# Changing an antibody Fv against a BrnT family toxin

The target, a bacterial BrnT family toxin: MKRQSDFEWDSEKDKSNQKKHGVSFALAQLAFLDEHRVILEDLEHSRDEKRYYCLGRIADGIMTVRFTYRQDKIKIIGAGYWRKGKQIYERENKIHG

The starting antibody Fv: VH: QVQLQQWGAGLLKPSETLSLTCAVYGGSFKLYSISWIRQPPGKGLEWIGEIDHSGNTNYNPSLKSRVTMSVDTSKNQFSLKVSSVTAADTAVYFCARTDLILGLIAVWGKGTTVTVSS VL: QSVLTQPPSASGTPGQRVSISCSGSSSLLEGNVVWWYQQLPGTAPKLLIFQNDVRPSGVPDRFSGSKSGTSASLAISGLRSEDEADYYCAAYDKSQSQTVFGTGTKVTVL

In silico complex, binder last:
Amino acid sequence: MKRQSDFEWDSEKDKSNQKKHGVSFALAQLAFLDEHRVILEDLEHSRDEKRYYCLGRIADGIMTVRFTYRQDKIKIIGAGYWRKGKQIYERENKIHG
Amino acid sequence: QVQLQQWGAGLLKPSETLSLTCAVYGGSFKLYSISWIRQPPGKGLEWIGEIDHSGNTNYNPSLKSRVTMSVDTSKNQFSLKVSSVTAADTAVYFCARTDLILGLIAVWGKGTTVTVSS
Amino acid sequence: QSVLTQPPSASGTPGQRVSISCSGSSSLLEGNVVWWYQQLPGTAPKLLIFQNDVRPSGVPDRFSGSKSGTSASLAISGLRSEDEADYYCAAYDKSQSQTVFGTGTKVTVL
Repeated sequence: MKRQSDFEWDSEKDKSNQKKHGVSFALAQLAFLDEHRVILEDLEHSRDEKRYYCLGRIADGIMTVRFTYRQDKIKIIGAGYWRKGKQIYERENKIHG
Repeated sequence: QVQLQQWGAGLLKPSETLSLTCAVYGGSFKLYSISWIRQPPGKGLEWIGEIDHSGNTNYNPSLKSRVTMSVDTSKNQFSLKVSSVTAADTAVYFCARTDLILGLIAVWGKGTTVTVSS
Repeated sequence: QSVLTQPPSASGTPGQRVSISCSGSSSLLEGNVVWWYQQLPGTAPKLLIFQNDVRPSGVPDRFSGSKSGTSASLAISGLRSEDEADYYCAAYDKSQSQTVFGTGTKVTVL
């Protein structure tokens, strides 16, 4: 069983993400606490290093968080409130209704 | 919302087997395991062990010889058995959901009080 | 033998700052993350801090966590009567594949 992943990120990418999308990577950590989160591999950008999306609820919205695994860490590389991510989250969590 | 419901026998005699069940409503099977934690009256939290949906277990070494956990995947129910109980096993028993990415215990059941009489 | 040691009690008056230490072996704390739980009387524990210093939604910002080496700390600033509870740190011991809870600290608001 996989255990304990701390977070890390590039501070300049965090600043750029805040300017572009209004979301800090510090806030993006909360998406991983959502018990209904959806983890997807980003097949389009997974070449030498696998990249993933975490789709998780934060307050009133579904955040899409782009990340990679680095040994014992989750490296956040992007975050925002994307319509496609929200649609996938809602579909995966309502498959019976 | 993910919810945990617990039940099982609350009053036991010494040497009997404690048997508790935890049902999980909602959530994905692939993203968590179920942990069992107990708390004797006035004392701290003691982790008993955990089990995932494939039946893989990890047990607290101090209790391992007496503990068995199982899962019924068709009902999404997780069971704890503790054999050969004594008064030292008197406690509130919690089931809780352990996140497999973060490795933390995030959602707790309300607990089941188990009393072992003398 | 994996142990996370906390002081058995801590106290303060309303408005004060209270800090709770959590110490353990280097194998248990260095390179690992620490979680904190609040347990109000008669209730199940509630996640208060995760990944050393991150607050879940709904946890007041007067709660903060930190970690340095083999020691972690939970601080409660602006202490309020509803903060009277038991507090536990926790970590995962990879060598024994087990979760370890701290010994627990009872916080009293005077």

The site includes the target's N-terminal stretch (M1 to F7), a largely hydrophobic helical patch (Q29, L30, F32, L33), a charged loop (E35 to R37) and D72 in another loop. All structures and outcomes here are computed predictions, plausible but untested by experiment.

Numbering is sequential along each chain. Antibody residues are marked heavy-chain or light-chain, and unmarked residues belong to the target. Each mutant is made from and compared with the reference, the best design so far.

## Heavy-chain G103S

Problem: Heavy-chain G103, in CDR-H3, only grazes target R3 and Q4. How is predicted binding affected by serine here?

Solution: Positively, and this mutant becomes the reference. The serine hydrogen-bonds to R3 and the Q4 backbone, while light-chain Q51 switches its hydrogen bond from S5 to D6. In this sequence background, a small hydroxyl plausibly helps secure the target's N-terminal stretch.

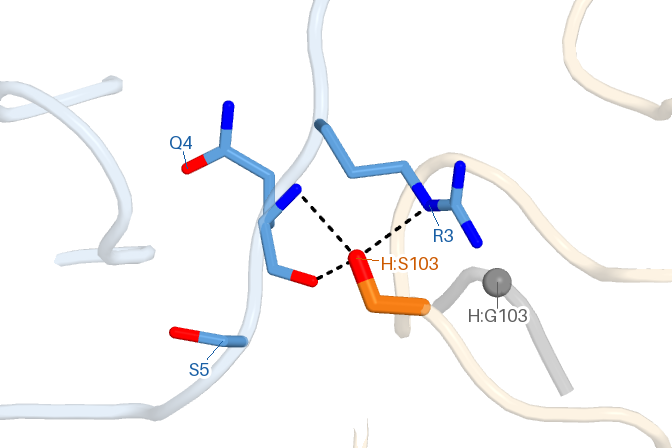
Heavy-chain G103S beside target R3, Q4 and S5, with the old residue gray, the new one orange and the target blue. The close-ups each come from a single predicted structure, whose polar contacts are dashed; the description keeps to bonds found in a majority of the models.

## Heavy-chain D52F

Problem: Heavy-chain D52, in CDR-H2, rests against target M1. Categorise the change to phenylalanine: affinity-enhancing, affinity-reducing or affinity-neutral?

Solution: Affinity-reducing, by prediction, so the reference stands. The ring leaves M1 and merely brushes R3, and heavy-chain S103 loses its hydrogen bond to R3. A bulky hydrophobic group probably unsettles these polar surroundings.

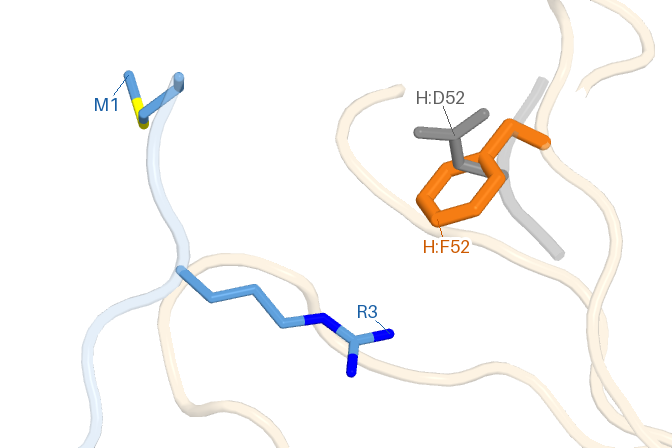
Heavy-chain D52F with target M1 and R3.

## Light-chain R55Y

Problem: Light-chain R55, in CDR-L2, hardly reaches target L30. Would you keep the tyrosine mutant or drop it?

Solution: Drop it; predicted binding suffers. Tyrosine makes equally little contact, and light-chain F50 loses its packing against L30. That loss may outweigh the hydrogen bonds gained elsewhere to S5 and H36.

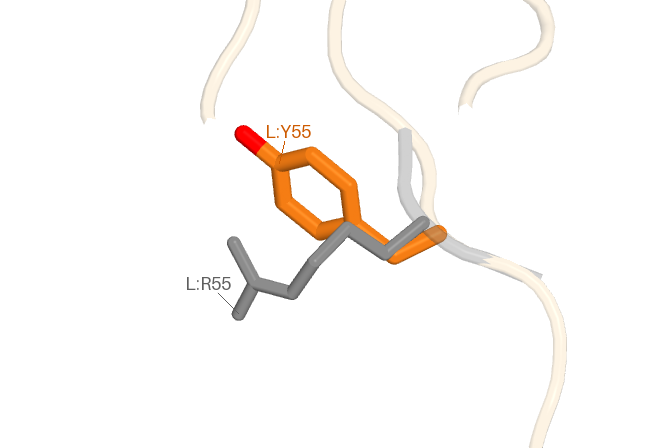
Light-chain R55Y, with no target residue near enough to draw.

## Light-chain K94R

Problem: Light-chain K94, in CDR-L3, forms a salt bridge with target D72. How is modelled binding affected by arginine?

Solution: It isn't, really, so lysine stays. Arginine keeps the bridge and adds a hydrogen bond to the R3 backbone, while heavy-chain I101 loses contact with I39. Either positive side chain seems to satisfy D72.

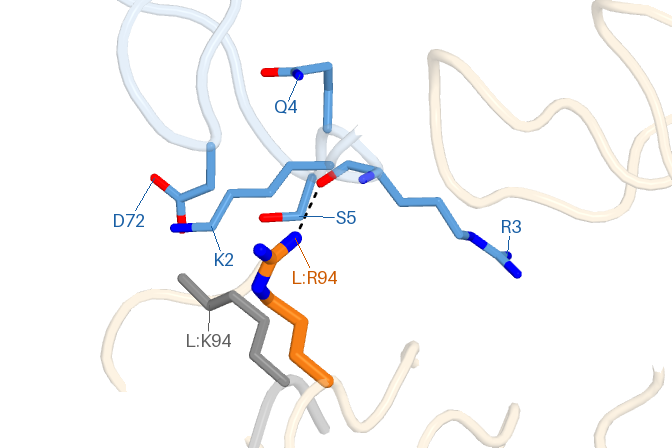
Light-chain K94R with target K2 to S5 and D72.

## Light-chain P56S

Problem: Light-chain P56, in CDR-L2, lies against target L33. Is serine here affinity-enhancing, affinity-reducing or affinity-neutral?

Solution: Affinity-reducing in the model, so proline stays. Serine scarcely meets L33, and light-chain F50 loses contact with Q29. Proline's nonpolar ring likely covers the leucine better than a small polar group can.

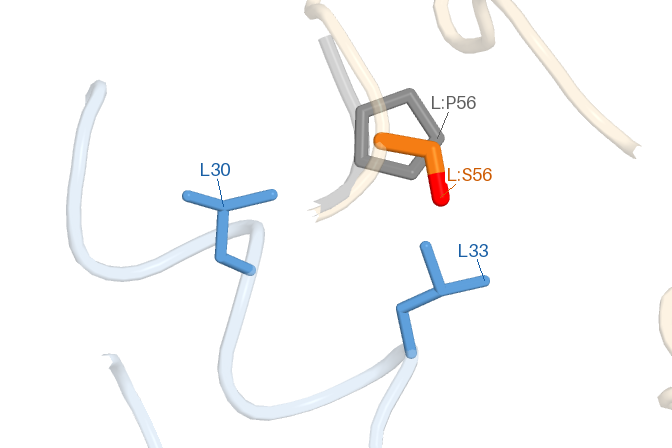
Light-chain P56S with target L30 and L33.

## Heavy-chain D52N and light-chain F50H

Problem: Heavy-chain D52 contacts target M1, and light-chain F50, in the framework, spans Q29, L30 and L33. Would you keep or drop a mutant with asparagine and histidine, respectively?

Solution: Drop it; predicted binding suffers badly. The antibody cannot be placed reliably, leaving its new contacts unknown. Polar histidine may suit the leucines poorly, but neither change is tested alone.

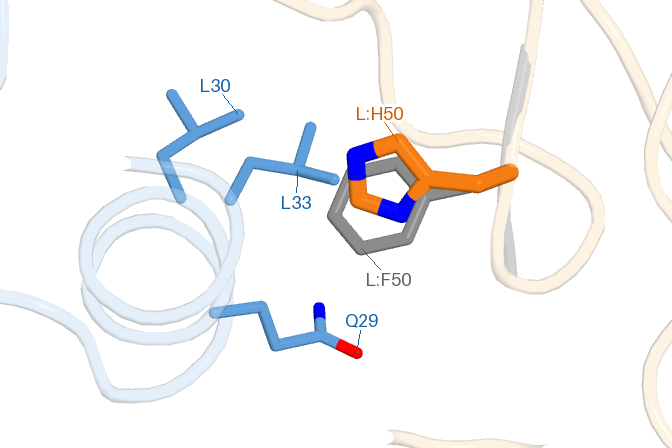
Light-chain F50H laid onto the earlier design's pose, with target Q29, L30 and L33.

## Heavy-chain Y32K and T57S

Problem: Heavy-chain Y32, in CDR-H1, skims target E35 and R37, while heavy-chain T57, in CDR-H2, makes no lasting contact. How is predicted binding affected by lysine and serine, respectively?

Solution: Positively, and both changes enter the reference. The lysine forms a salt bridge with E35, despite lying near the positive R37, and the serine grazes M1. Heavy-chain R97 now also bridges to E35, heavy-chain E50 meets M1, and light-chain K94 hydrogen-bonds to S5. Charge pairing at E35 is a plausible reason, though the two changes cannot be credited separately.

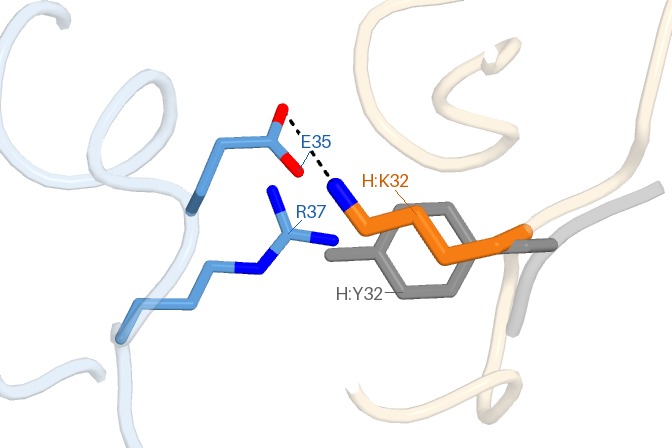
Heavy-chain Y32K with target E35 and R37.

## Light-chain T99S

Problem: Light-chain T99, in CDR-L3, just reaches target R3. Categorise the change to serine: affinity-enhancing, affinity-reducing or affinity-neutral?

Solution: Affinity-neutral, as computed, so threonine stays. Serine has no persistent target contact. Heavy-chain S103 gains a backbone hydrogen bond with Q4, while heavy-chain E50 and heavy-chain D52 release M1. The missing methyl group seems to matter little.

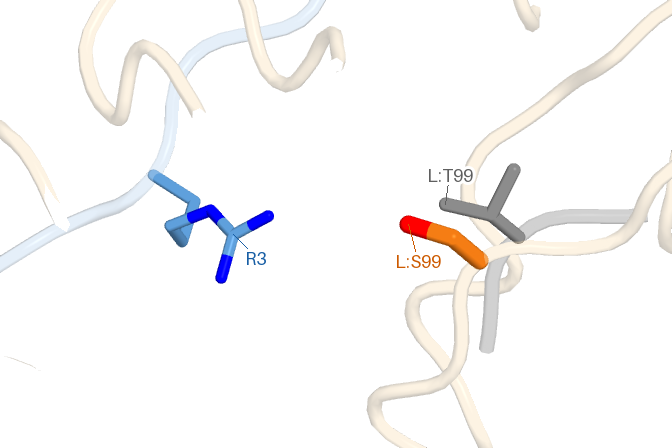
Light-chain T99S with target R3.

## Heavy-chain G26S

Problem: Heavy-chain G26, in CDR-H1, has only faint contact with target H36. Would you keep the serine mutant or drop it?

Solution: Either way; predicted binding doesn't shift, and the reference keeps glycine. Serine finds no stable partner on the target, probably because it sits at the rim of the site.

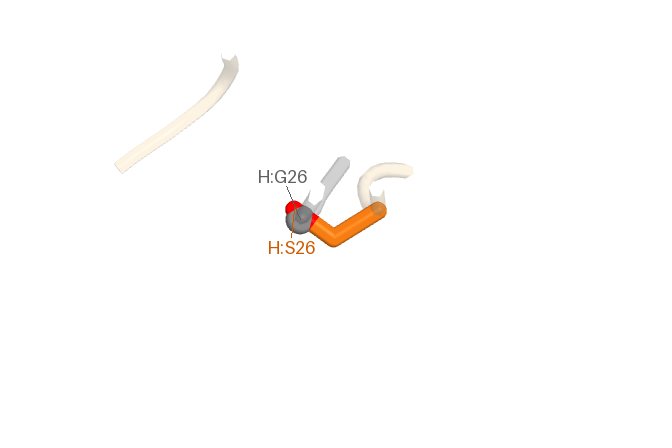
Heavy-chain G26S, with no target residue near enough to draw.

## Heavy-chain E50Y and L100W

Problem: Heavy-chain E50, in CDR-H2, touches target M1 and forms a salt bridge with R3. Heavy-chain L100, in CDR-H3, lies against both and shares a backbone hydrogen bond with Q4. How is predicted binding affected by tyrosine and tryptophan, respectively?

Solution: Very negatively, so the reference stands. No trustworthy arrangement of the complex emerges. Removing the charge that pairs with R3 and crowding the N-terminus with rings could each contribute.

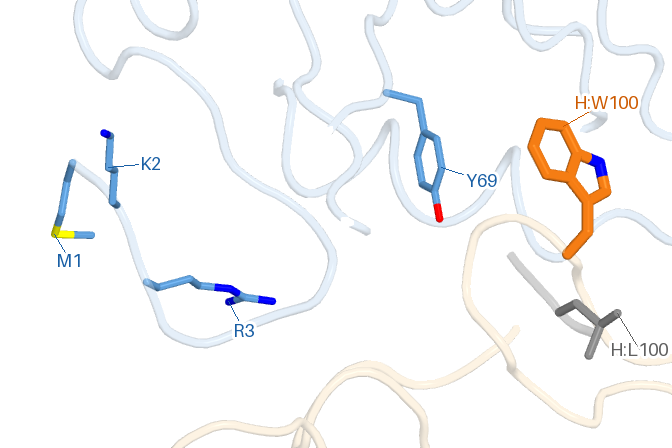
Heavy-chain L100W with target M1, K2, R3 and Y69.

## Heavy-chain L100Q and S103G

Problem: Heavy-chain L100 contacts target M1, R3 and Q4, and heavy-chain S103 hydrogen-bonds to R3. Is changing them to glutamine and glycine affinity-enhancing, affinity-reducing or affinity-neutral?

Solution: Affinity-neutral, by prediction, and neither is carried forward. Packing around M1 is lost, but the glutamine's backbone hydrogen-bonds to R3, and heavy-chain I101 takes over the backbone bond with Q4. These main-chain contacts may compensate.

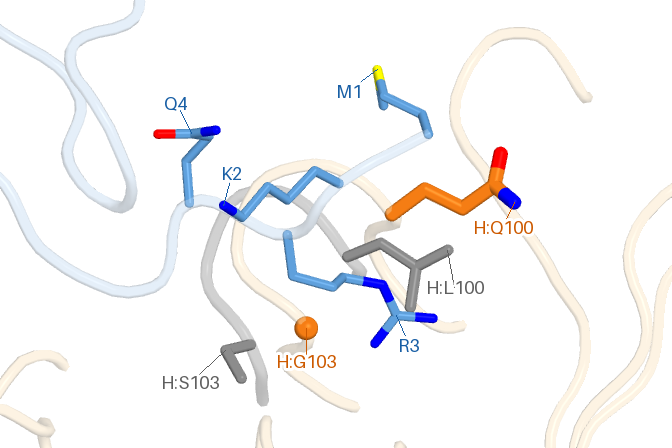
Heavy-chain L100Q and S103G with target M1 to Q4.

## Heavy-chain S103T and light-chain V54T

Problem: Heavy-chain S103 hydrogen-bonds to target R3, and light-chain V54, in CDR-L2, sits against L30. Would you keep or drop a mutant with threonine at both?

Solution: Drop it; modelled binding suffers. Heavy-chain T103 touches R3 but hydrogen-bonds to the Q4 backbone instead. Light-chain T54 retains L30 and adds a hydrogen bond to Q29. Extra bulk beside R3 or polarity beside L30 could be responsible.

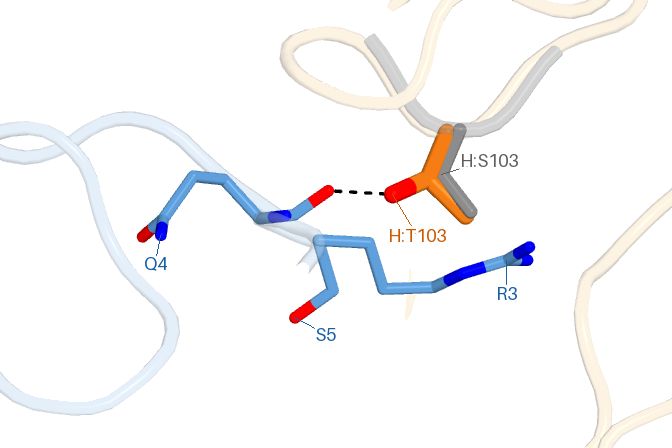
Heavy-chain S103T with target R3, Q4 and S5.

## Heavy-chain S103G

Problem: Heavy-chain S103 hydrogen-bonds to target R3 in the reference. How is predicted binding affected by restoring glycine alone?

Solution: It isn't, really, and serine stays. Glycine uses its backbone to hydrogen-bond with R3 and Q4, which may replace the hydroxyl's contribution. Serine's earlier advantage apparently depends on context, fading once heavy-chain Y32K and T57S are present.

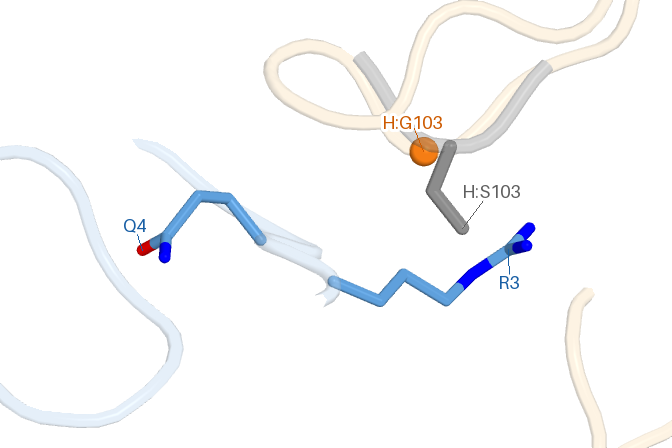
Heavy-chain S103G with target R3 and Q4.

## Heavy-chain L31D

Problem: Heavy-chain L31, in CDR-H1, lightly brushes target R37 and Y69. Categorise the change to aspartate: affinity-enhancing, affinity-reducing or affinity-neutral?

Solution: Affinity-enhancing in the model, making this the reference. Aspartate only skims R37 and I39, and heavy-chain S103 loses its hydrogen bond to R3, so direct contacts do not explain the gain. Longer-range attraction to R37 is one possibility.

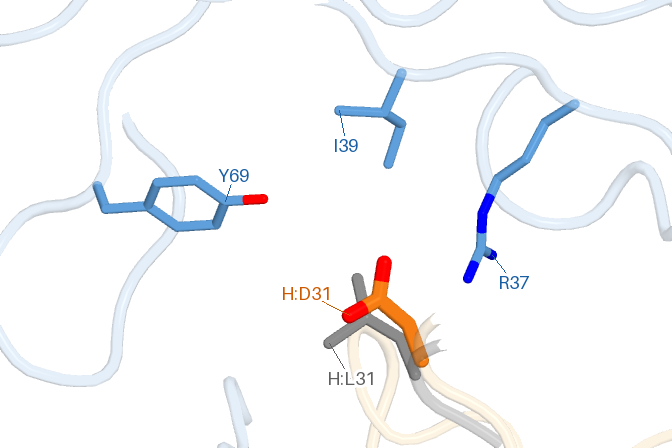
Heavy-chain L31D with target R37, I39 and Y69.

## Heavy-chain L102M and light-chain Y92A

Problem: Heavy-chain L102, in CDR-H3, nestles against target F7, F32 and L33. Light-chain Y92, in CDR-L3, lies along R3 and hydrogen-bonds to it. Would you keep or drop a mutant with methionine and alanine, respectively?

Solution: Drop it; binding is expected to suffer. Methionine keeps the same hydrophobic partners, whereas alanine nearly loses R3. That suggests the missing tyrosine is costly, though methionine may also fit less well.

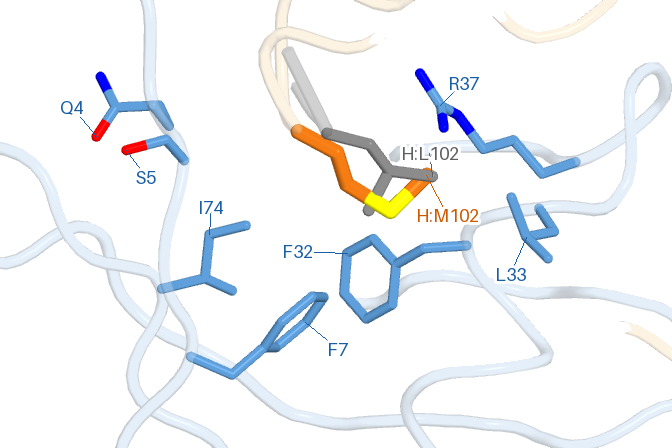
Heavy-chain L102M with target residues including F7, F32 and L33.

## Heavy-chain R97N and light-chain V54Q

Problem: Heavy-chain R97, in CDR-H3, forms a salt bridge with target E35, and light-chain V54 contacts L30. How is predicted binding affected by asparagine and glutamine, respectively?

Solution: Negatively, so the reference stands. Asparagine holds no lasting contact, glutamine only grazes A26 and Q29, and heavy-chain K30 loses its hydrogen bond to the I39 backbone. Lost charge pairing and lost hydrophobic packing may both count.

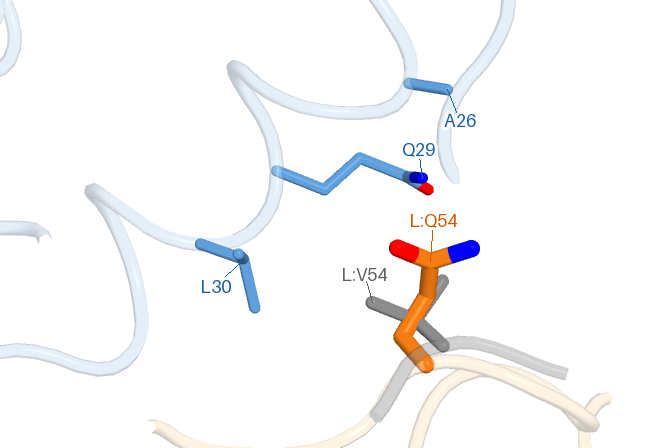
Light-chain V54Q with target A26, Q29 and L30.

## Heavy-chain S33L

Problem: Heavy-chain S33, in CDR-H1, makes marginal contact with target M1 and R3. Is leucine here affinity-enhancing, affinity-reducing or affinity-neutral?

Solution: Affinity-neutral, as modelled, so serine stays. Leucine meets the same residues just as faintly, and heavy-chain S103 loses its hydrogen bond to the Q4 backbone. The added bulk seems to find nothing useful to cover.

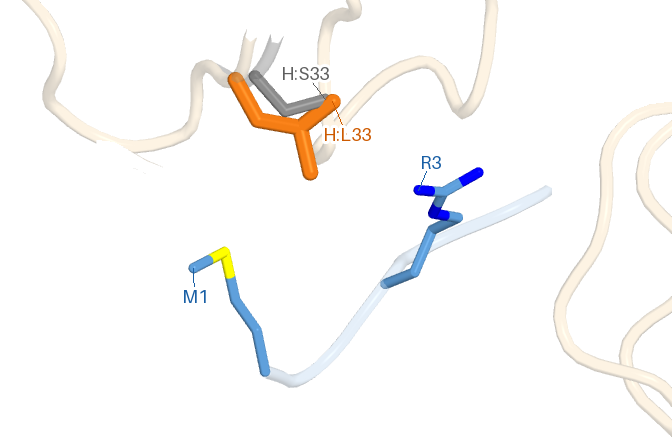
Heavy-chain S33L with target M1 and R3.

## The best design and what this target wants

The best design carries the heavy-chain changes L31D, Y32K, T57S and G103S, and is predicted to bind far better than the start.

Its sequence: VH: QVQLQQWGAGLLKPSETLSLTCAVYGGSFKDKSISWIRQPPGKGLEWIGEIDHSGNSNYNPSLKSRVTMSVDTSKNQFSLKVSSVTAADTAVYFCARTDLILSLIAVWGKGTTVTVSS VL: QSVLTQPPSASGTPGQRVSISCSGSSSLLEGNVVWWYQQLPGTAPKLLIFQNDVRPSGVPDRFSGSKSGTSASLAISGLRSEDEADYYCAAYDKSQSQTVFGTGTKVTVL

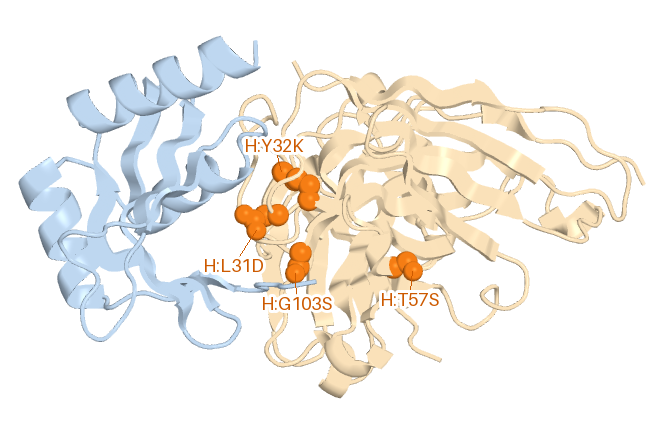
The whole final complex, with the target pale blue, the antibody pale orange and side chains that differ from the start as orange spheres.

Over target F7, L30, F32 and L33, the predictions favor nonpolar side chains: isoleucine and leucine at heavy-chain 101 and 102, and leucine, phenylalanine, valine and proline at light-chain 47, 50, 54 and 56. Every mutant with a polar replacement at light-chain 50, 54 or 56 fares worse, although only the last position is tested alone.

At the charged loop, they favor complementary charges. Heavy-chain K32 and heavy-chain R97 pair with target E35, while heavy-chain D99 pairs with R37, with heavy-chain D31 nearby. Elsewhere, target D72 accepts either lysine or arginine at light-chain 94.

Around target R3, they favor an acid at heavy-chain 50, tyrosine at light-chain 92 and a small residue, serine or glycine, at heavy-chain 103, alongside backbone hydrogen bonding from CDR-H3 to Q4. They argue against adding large aromatic rings near the target's N-terminus, whether at heavy-chain 52 or at heavy-chain 50 and 100 together, and against assuming that an extra hydrogen bond makes a better design.